The target is the TipAS antibiotic-recognition domain of a bacterial protein, and the starting design is a 74-residue minibinder with two helices at the interface. Every structure here is computed, and every verdict on binding comes from a prediction, not a measurement.

Target sequence: MEKAGIFEGFTPEEEEYYSKEAERLYDPETVRESNRKWKSYRAIEQKRILAEGKAVYLDMIAAMPKGAGSPEVQAIVGRWRANMSHFWTPRLEQLVPLAENYGADPRFKSNFDAMSPGLAEFMGESVRIYVEKLKG

Starting design: SLEEIKKQLIIVRKLEQIADQKLQEVKKEKEELDDDDDDDEEDLELAIFYLMYQLAMFSLIAKELEEEYEKLSQ

Co-folded model of the target and the binder:
Amino acid sequence: MEKAGIFEGFTPEEEEYYSKEAERLYDPETVRESNRKWKSYRAIEQKRILAEGKAVYLDMIAAMPKGAGSPEVQAIVGRWRANMSHFWTPRLEQLVPLAENYGADPRFKSNFDAMSPGLAEFMGESVRIYVEKLKG
Amino acid sequence: SLEEIKKQLIIVRKLEQIADQKLQEVKKEKEELDDDDDDDEEDLELAIFYLMYQLAMFSLIAKELEEEYEKLSQ
Repeated sequence: MEKAGIFEGFTPEEEEYYSKEAERLYDPETVRESNRKWKSYRAIEQKRILAEGKAVYLDMIAAMPKGAGSPEVQAIVGRWRANMSHFWTPRLEQLVPLAENYGADPRFKSNFDAMSPGLAEFMGESVRIYVEKLKG
Repeated sequence: SLEEIKKQLIIVRKLEQIADQKLQEVKKEKEELDDDDDDDEEDLELAIFYLMYQLAMFSLIAKELEEEYEKLSQ
């Protein structure tokens, strides 16, 4: 079923209105905190944080032969989670769905496949193991 | 309430659409760069990573709201 009808016809004024509503209506602390935290960084810090985000995926590609459960891969998942916290801090139960969406959603999968075939699925597997270990 | 979840879903899907549109614009900008524009390319790559984080967040929240809506509507 097509969902585009809900969003069609939005003007720039409506977009601003709904952006403010998003900050107020659903989990406004999460949305507000991520925007404020990110905006509080100086430009040089923002660039460094984003560069670490890219490095996480490059290191993950190099570590794929070692396996999703390896100590090396699991440490890189920890870096992935820490890097994301500069933008948004997912709840523990959100980590696996977030990472699995990398392989399930073509918008993300195409970007990951361009870096290395199979990376998106490997991220999902690696995060599942990471979360299992944290839950004990 | 179902009405409140629907309002939130409309909002987050709009934010997702906006983030996705900006991501496509930045990718196109990157593709149009000369090979000699290394500094600009790095800035666009970093913008792509930022927009991907935003898109992933909005997409996940929207899916959570859709699941909650389905549960409450049964």

The binder's second helix makes most of the contact, laying F49, Y50, M52, Y53, M57 and L60 against a largely nonpolar target surface that includes W38, Y57, F87, W88 and F108. Its acidic residues pair with the target's K47, K54 and R91. The first helix lies along the target's Y18 to Y26 stretch and also reaches its R107.

The first candidate carries Q54R, and its predicted binding is stronger than that of the starting design. The binder's Q54, in the second helix, has no lasting partner, whereas arginine hydrogen-bonds to the target's N35. Its longer reach and hydrogen-donating tip probably explain the gain, which comes even as binder S59 loses its bond to target N101. Q54R is kept.

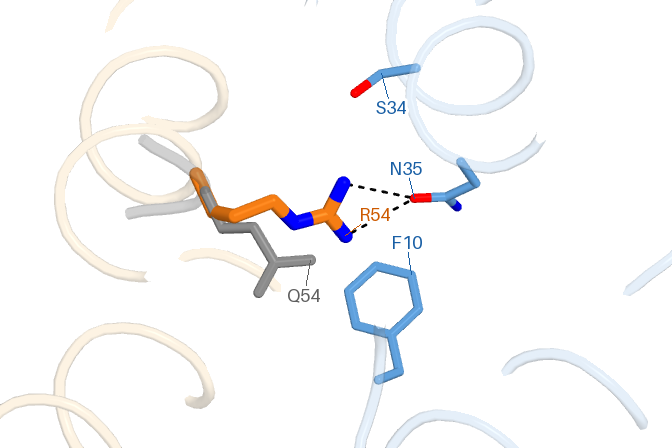
Q54R near the target's F10, S34 and N35, with the old side chain gray, the new one orange and target residues blue. Throughout, dashed lines are the polar contacts of just the one model drawn; the text goes by what most predictions agree on, which may be fewer bonds.

With M52L added nearby, modelled binding rises. Methionine lies against the target's F108, N111 and F112, and leucine keeps F108 and N111 while letting go of F112. The contacts alone do not explain the gain, though a less flexible hydrophobic side chain may cost less to hold in place. M52L is carried forward.

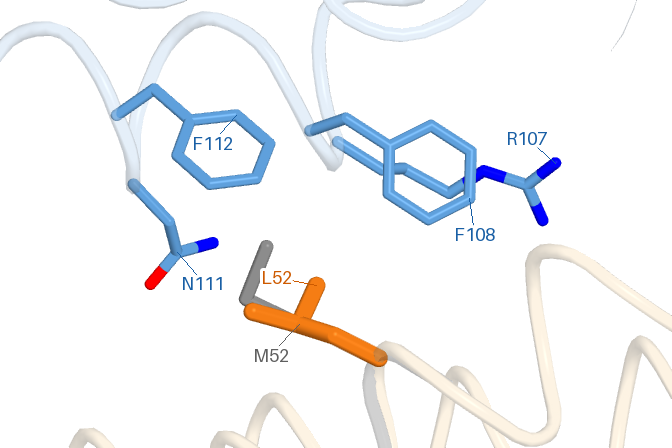
M52L beside the target's R107, F108, N111 and F112.

The next candidate, I11H, is predicted to bind more weakly than the best design so far. By now the binder's I11, in the first helix, rests on the target's Y26 and D27. Histidine holds neither, the binder settles differently, and its K7 also leaves Y26. A rigid ring seems to fit this spot poorly, and the change is dropped.

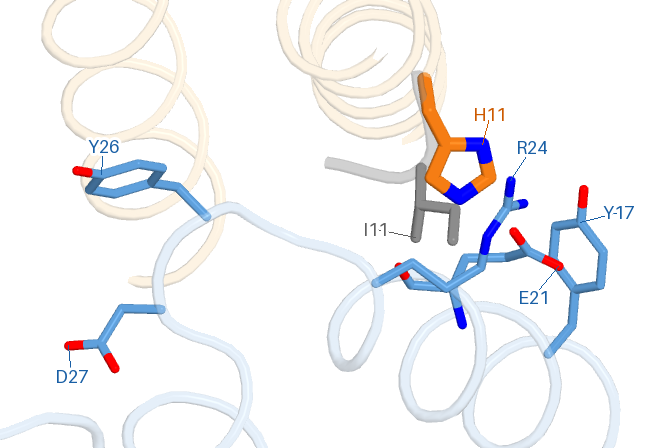
I11H with the target's Y17, E21, R24, Y26 and D27.

The I10K/E16F/E45R candidate engages the target less strongly in the model than the best design so far. Binder position 10 makes no regular contact either way. F16 still leans on the target's R107 but cannot form glutamate's salt bridge, and R45 replaces a bridge to the target's K54 with a like charge. Either lost pairing could be responsible, and all three changes are discarded.

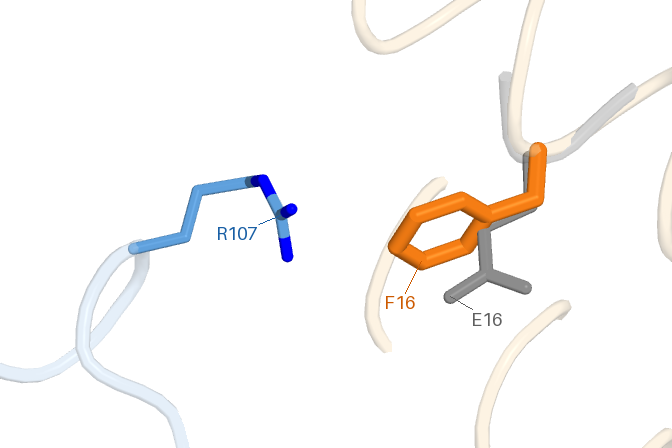
E16F next to the target's R107.

With E4S, predicted affinity stays about where it was. The binder's E4, near the start of the first helix, has no consistent partner, and serine only grazes the target's Y26. The position appears to contribute little, so E4 remains.

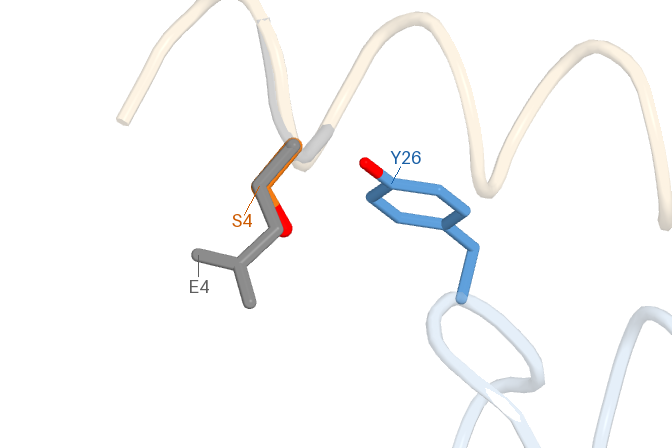
E4S and the target's Y26.

R54K is assessed next, and its computed binding is weaker than that of the best design so far. Lysine retains the positive charge but merely brushes the target's N35, and several first-helix contacts with the target's Y26 and P28 also vanish. This suggests that arginine's reach and hydrogen-bonding geometry matter more than charge alone. R54 stays.

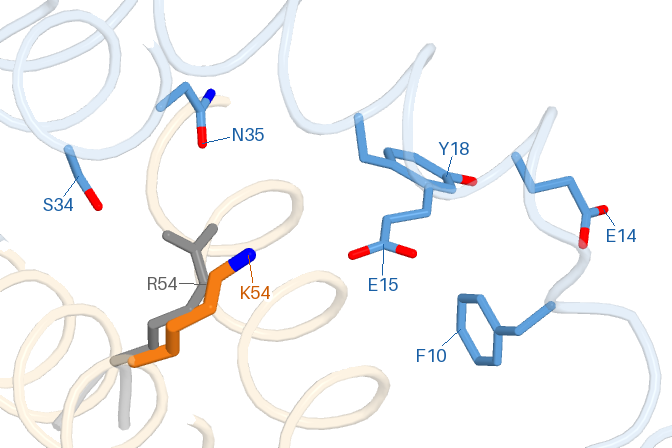
R54K among the target's F10, E14, E15, Y18, S34 and N35.

With Q8K/E42R/Y50E in place, modelled binding falls sharply. The binder's Y50 sits among the target's I6, W38 and L50 and hydrogen-bonds to its G9 backbone, while glutamate keeps only W38. R42 gives up a salt bridge to target K54 and approaches the like-charged K47. K8 trades target P28 for L25, and the binder repositions. A charge in a greasy pocket and a new repulsion are both plausible causes, and nothing is retained.

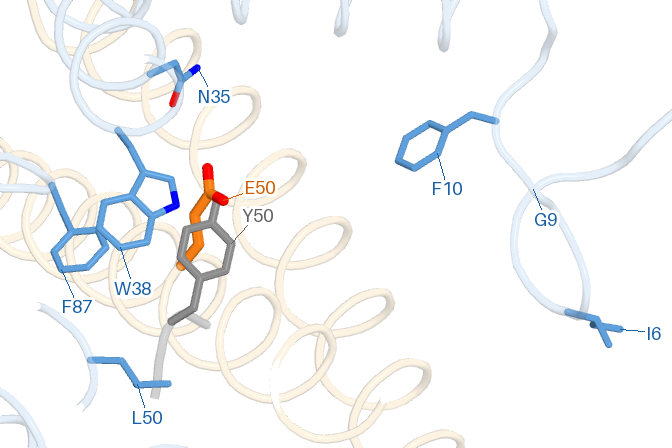
Y50E with the target's I6, G9, F10, W38, L50 and F87.

The I11S/F49I/A56G candidate is predicted to bind more tightly than the best design so far. Binder S11 stays against the target's Y26 and adds a hydrogen bond to D27, so a small hydroxyl seems to fit where histidine does not. In the second helix, I49 keeps the target's K54 and Y57 and exchanges M115 for G53, while G56 has only a faint touch on target L98 and F108. All three side chains shrink, perhaps allowing closer seating, but none can be credited separately. They are carried forward together.

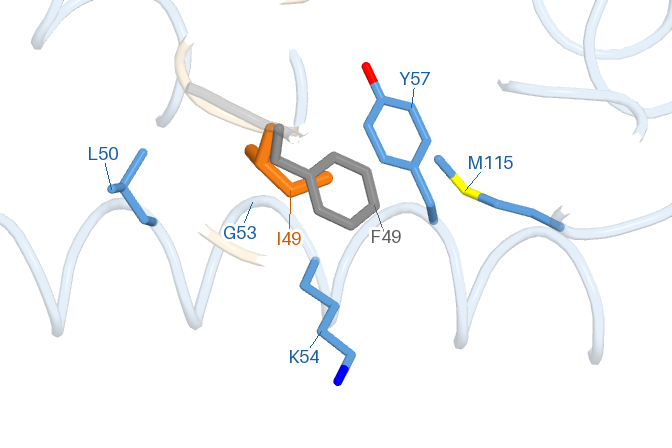
F49I against the target's L50, G53, K54, Y57 and M115.

In the model, S59V/L60V/I61L engages the target about as strongly as the best design so far. Binder V59 swaps a hydrogen bond to the target's N101 for nonpolar contact with F108, and binder K63 loses N101 too. V60 adds target L98, while L61 keeps target T30 but leaves P28. Gains and losses may cancel, and the set is not adopted.

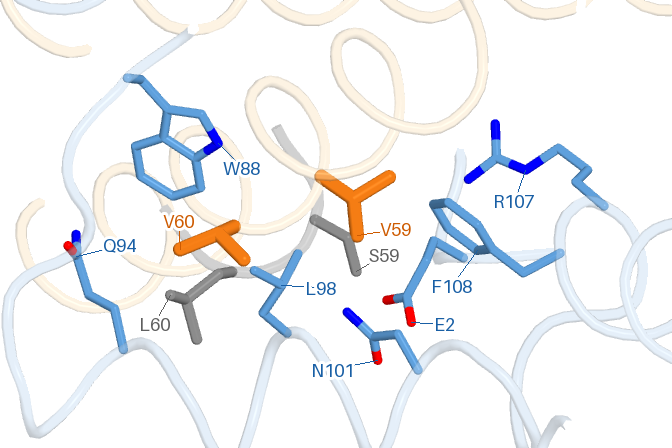
L60V and S59V near the target's W88, Q94, L98, N101 and F108.

With L15S, computed affinity is essentially unchanged. The binder's L15, in the first helix, only skims the target's D27 and V31, and serine has no regular contact. There is apparently little here to lose, and L15 is left in place.

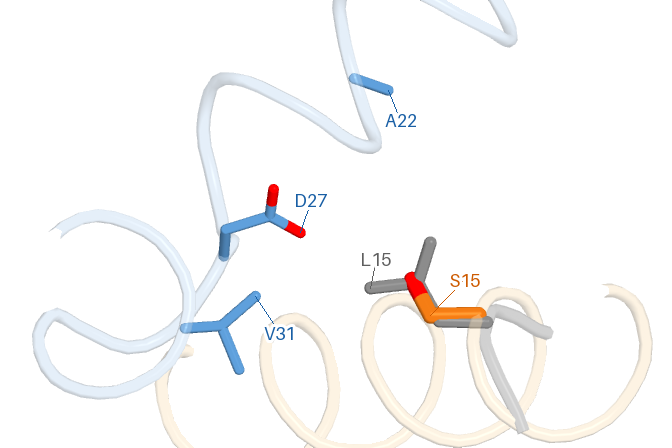
L15S with the target's A22, D27 and V31.

For L23K/E29W/I49L, predicted binding is weaker than that of the best design so far. Locally it looks promising: binder K23 adds hydrogen bonds to the target's N111 and R107 backbone, W29 finds the target's M1, and L49 keeps isoleucine's partners. Farther away, however, binder K7 and S11 lose target Y26, and S11 loses its bond to D27. The new contacts may come at the expense of the first helix's seating. The candidate is set aside.

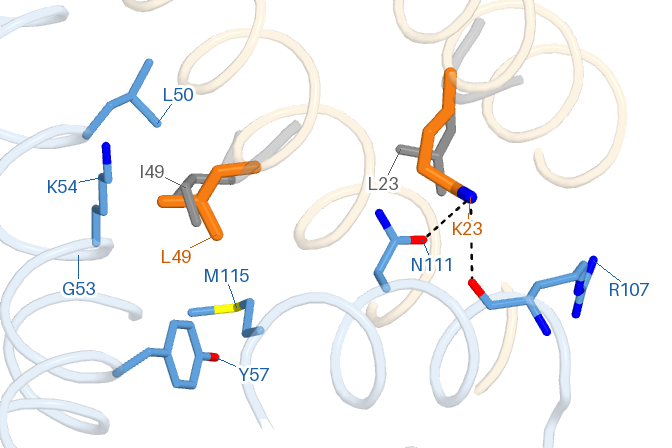
I49L and L23K with the target's G53, K54, Y57, R107 and N111.

With L60V on its own, modelled binding stays level. Like leucine, valine at this second-helix position meets the target's W88 and Q94, and it also touches L98. The patch seems to accept either branched hydrophobic side chain, and L60 is retained.

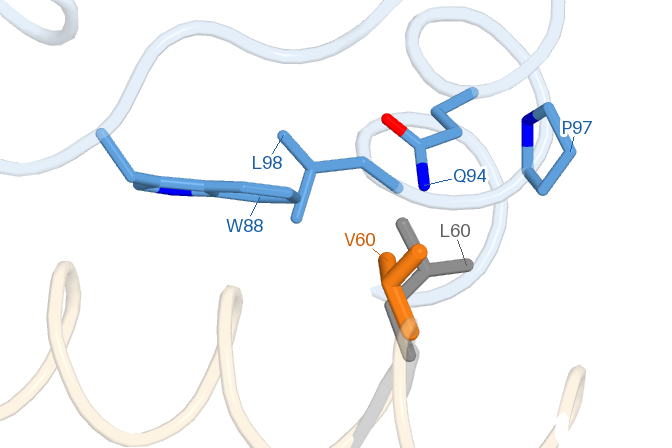
L60V beside the target's W88, Q94, P97 and L98.

The Y53V candidate and the best design so far are predicted to bind about equally. The binder's tyrosine hydrogen-bonds to the target's N83 and lies against M84 and F87, whereas valine keeps only F87. The contacts do not explain why this costs so little, a reminder that a well-connected residue need not be essential. Y53 stays.

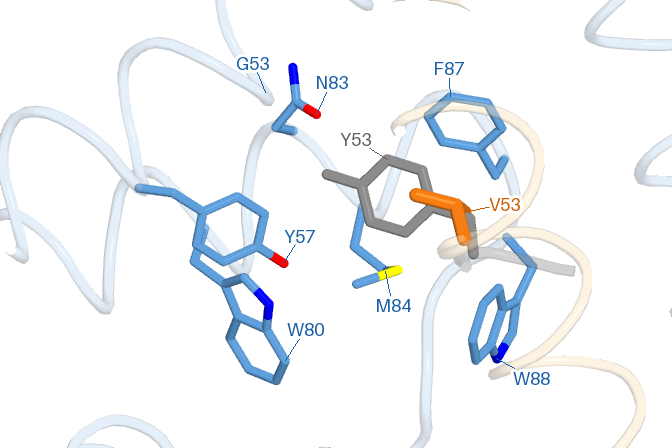
Y53V facing the target's W80, N83, M84, F87 and W88.

E64L engages the target far less strongly in the prediction than the best design so far. Late in the second helix, the binder's E64 forms a salt bridge with the target's R91 and a hydrogen bond with Q94. Leucine can make neither, and the binder slides into a new position, with K7 and S11 leaving target Y26. The glutamate probably anchors this end of the interface, and it is retained.

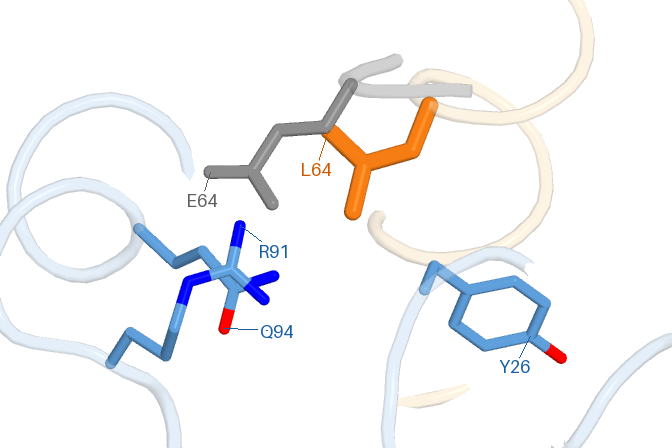
E64L with the target's Y26, R91 and Q94.

With D20E/V26L/L55F, predicted affinity falls. Binder E20 still meets the target's R107, F55 still meets R107 and F108, and L26 loses a marginal touch on target I6. Around them, binder E16 loses its close fit to R107 and nears the like-charged target D105, binder R13 approaches R107, and binder L52 leaves F108. The larger side chains may crowd this region, though no single one can be blamed. None is kept.

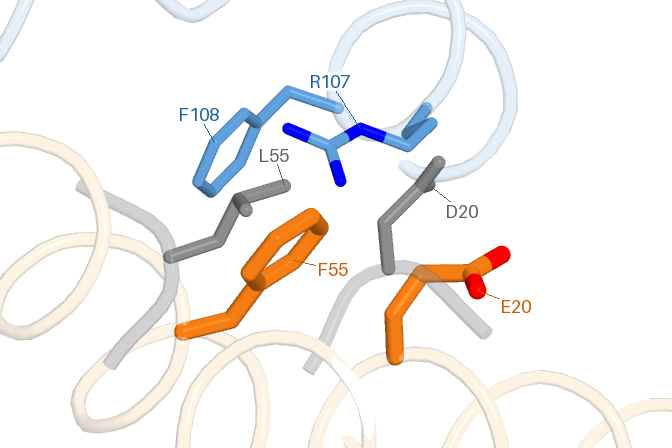
L55F and D20E beside the target's R107 and F108.

The computed binding of E16L is far weaker than that of the best design so far. The binder's glutamate lies along the target's R107 and pairs with its charge, while leucine hardly reaches it. Binder K7 and S11 also lose their hold on target Y26. Together with the earlier candidate containing E16F, this suggests that the position needs its negative charge and that nonpolar bulk is no substitute. E16 stays.

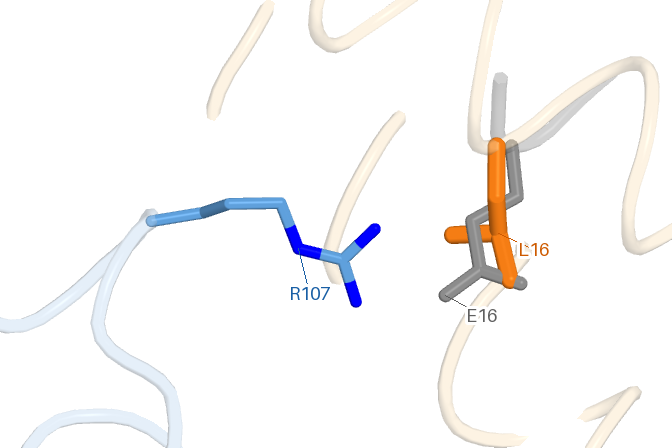
E16L next to the target's R107.

With K14Y/A47S/L65F in place, predicted binding holds about level. Binder position 14 has no stable contact with either side chain, and S47 meets the target's I6 just as alanine does. F65 settles onto the target's P28, but binder I61 leaves it, so one contact may simply replace another. These changes are not adopted.

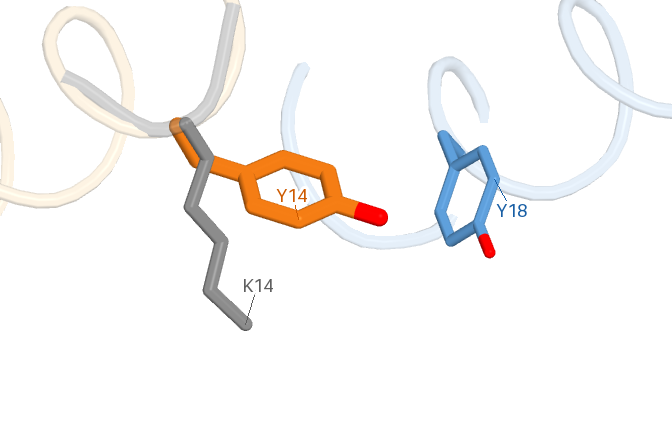
K14Y near the target's Y18.

The best design overall therefore carries I11S/F49I/M52L/Q54R/A56G. It is predicted to bind far better than the starting design, and its interface is modelled with confidence.

Final design: SLEEIKKQLISVRKLEQIADQKLQEVKKEKEELDDDDDDDEEDLELAIIYLLYRLGMFSLIAKELEEEYEKLSQ

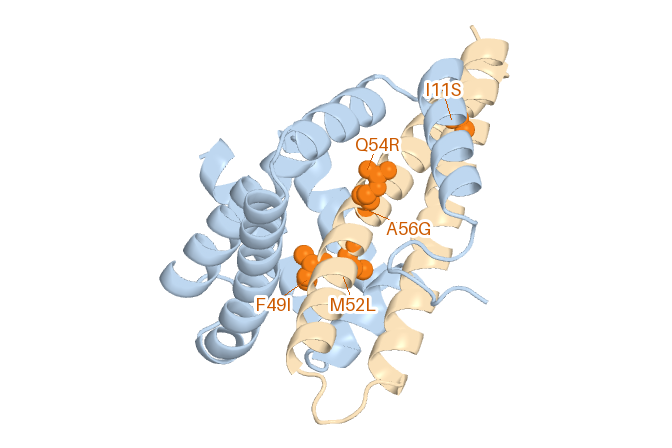
The whole final complex, with the target pale blue, the binder pale orange and the side chains that differ from the start shown as orange spheres.

Against this target, the predictions favor a hydrophobic second helix held in register by specific polar contacts. The clearest needs are glutamate at binder position 16 for the target's R107, glutamate at 64 for its R91 and Q94, and arginine at 54 for its N35. In the nonpolar center, leucine is preferred to methionine at binder position 52, against target F108. The compact set of S11, I49 and G56 is favored as a group, with the serine bonding to target D27. Keeping binder Y50 by target W38, and acidic side chains near target K47 and K54, also looks sensible, though that evidence comes from combined changes. Binder positions 4, 15, 53 and 60 tolerate the smaller residues tried.

The predictions argue against nonpolar replacements for E16 or E64, lysine at 54, histidine at 11, and probably positive charges facing the target's lysines. They also argue for watching the first helix, since its contact with the target's Y26 loosens in most of the candidates predicted to bind more weakly, even when the change lies far away.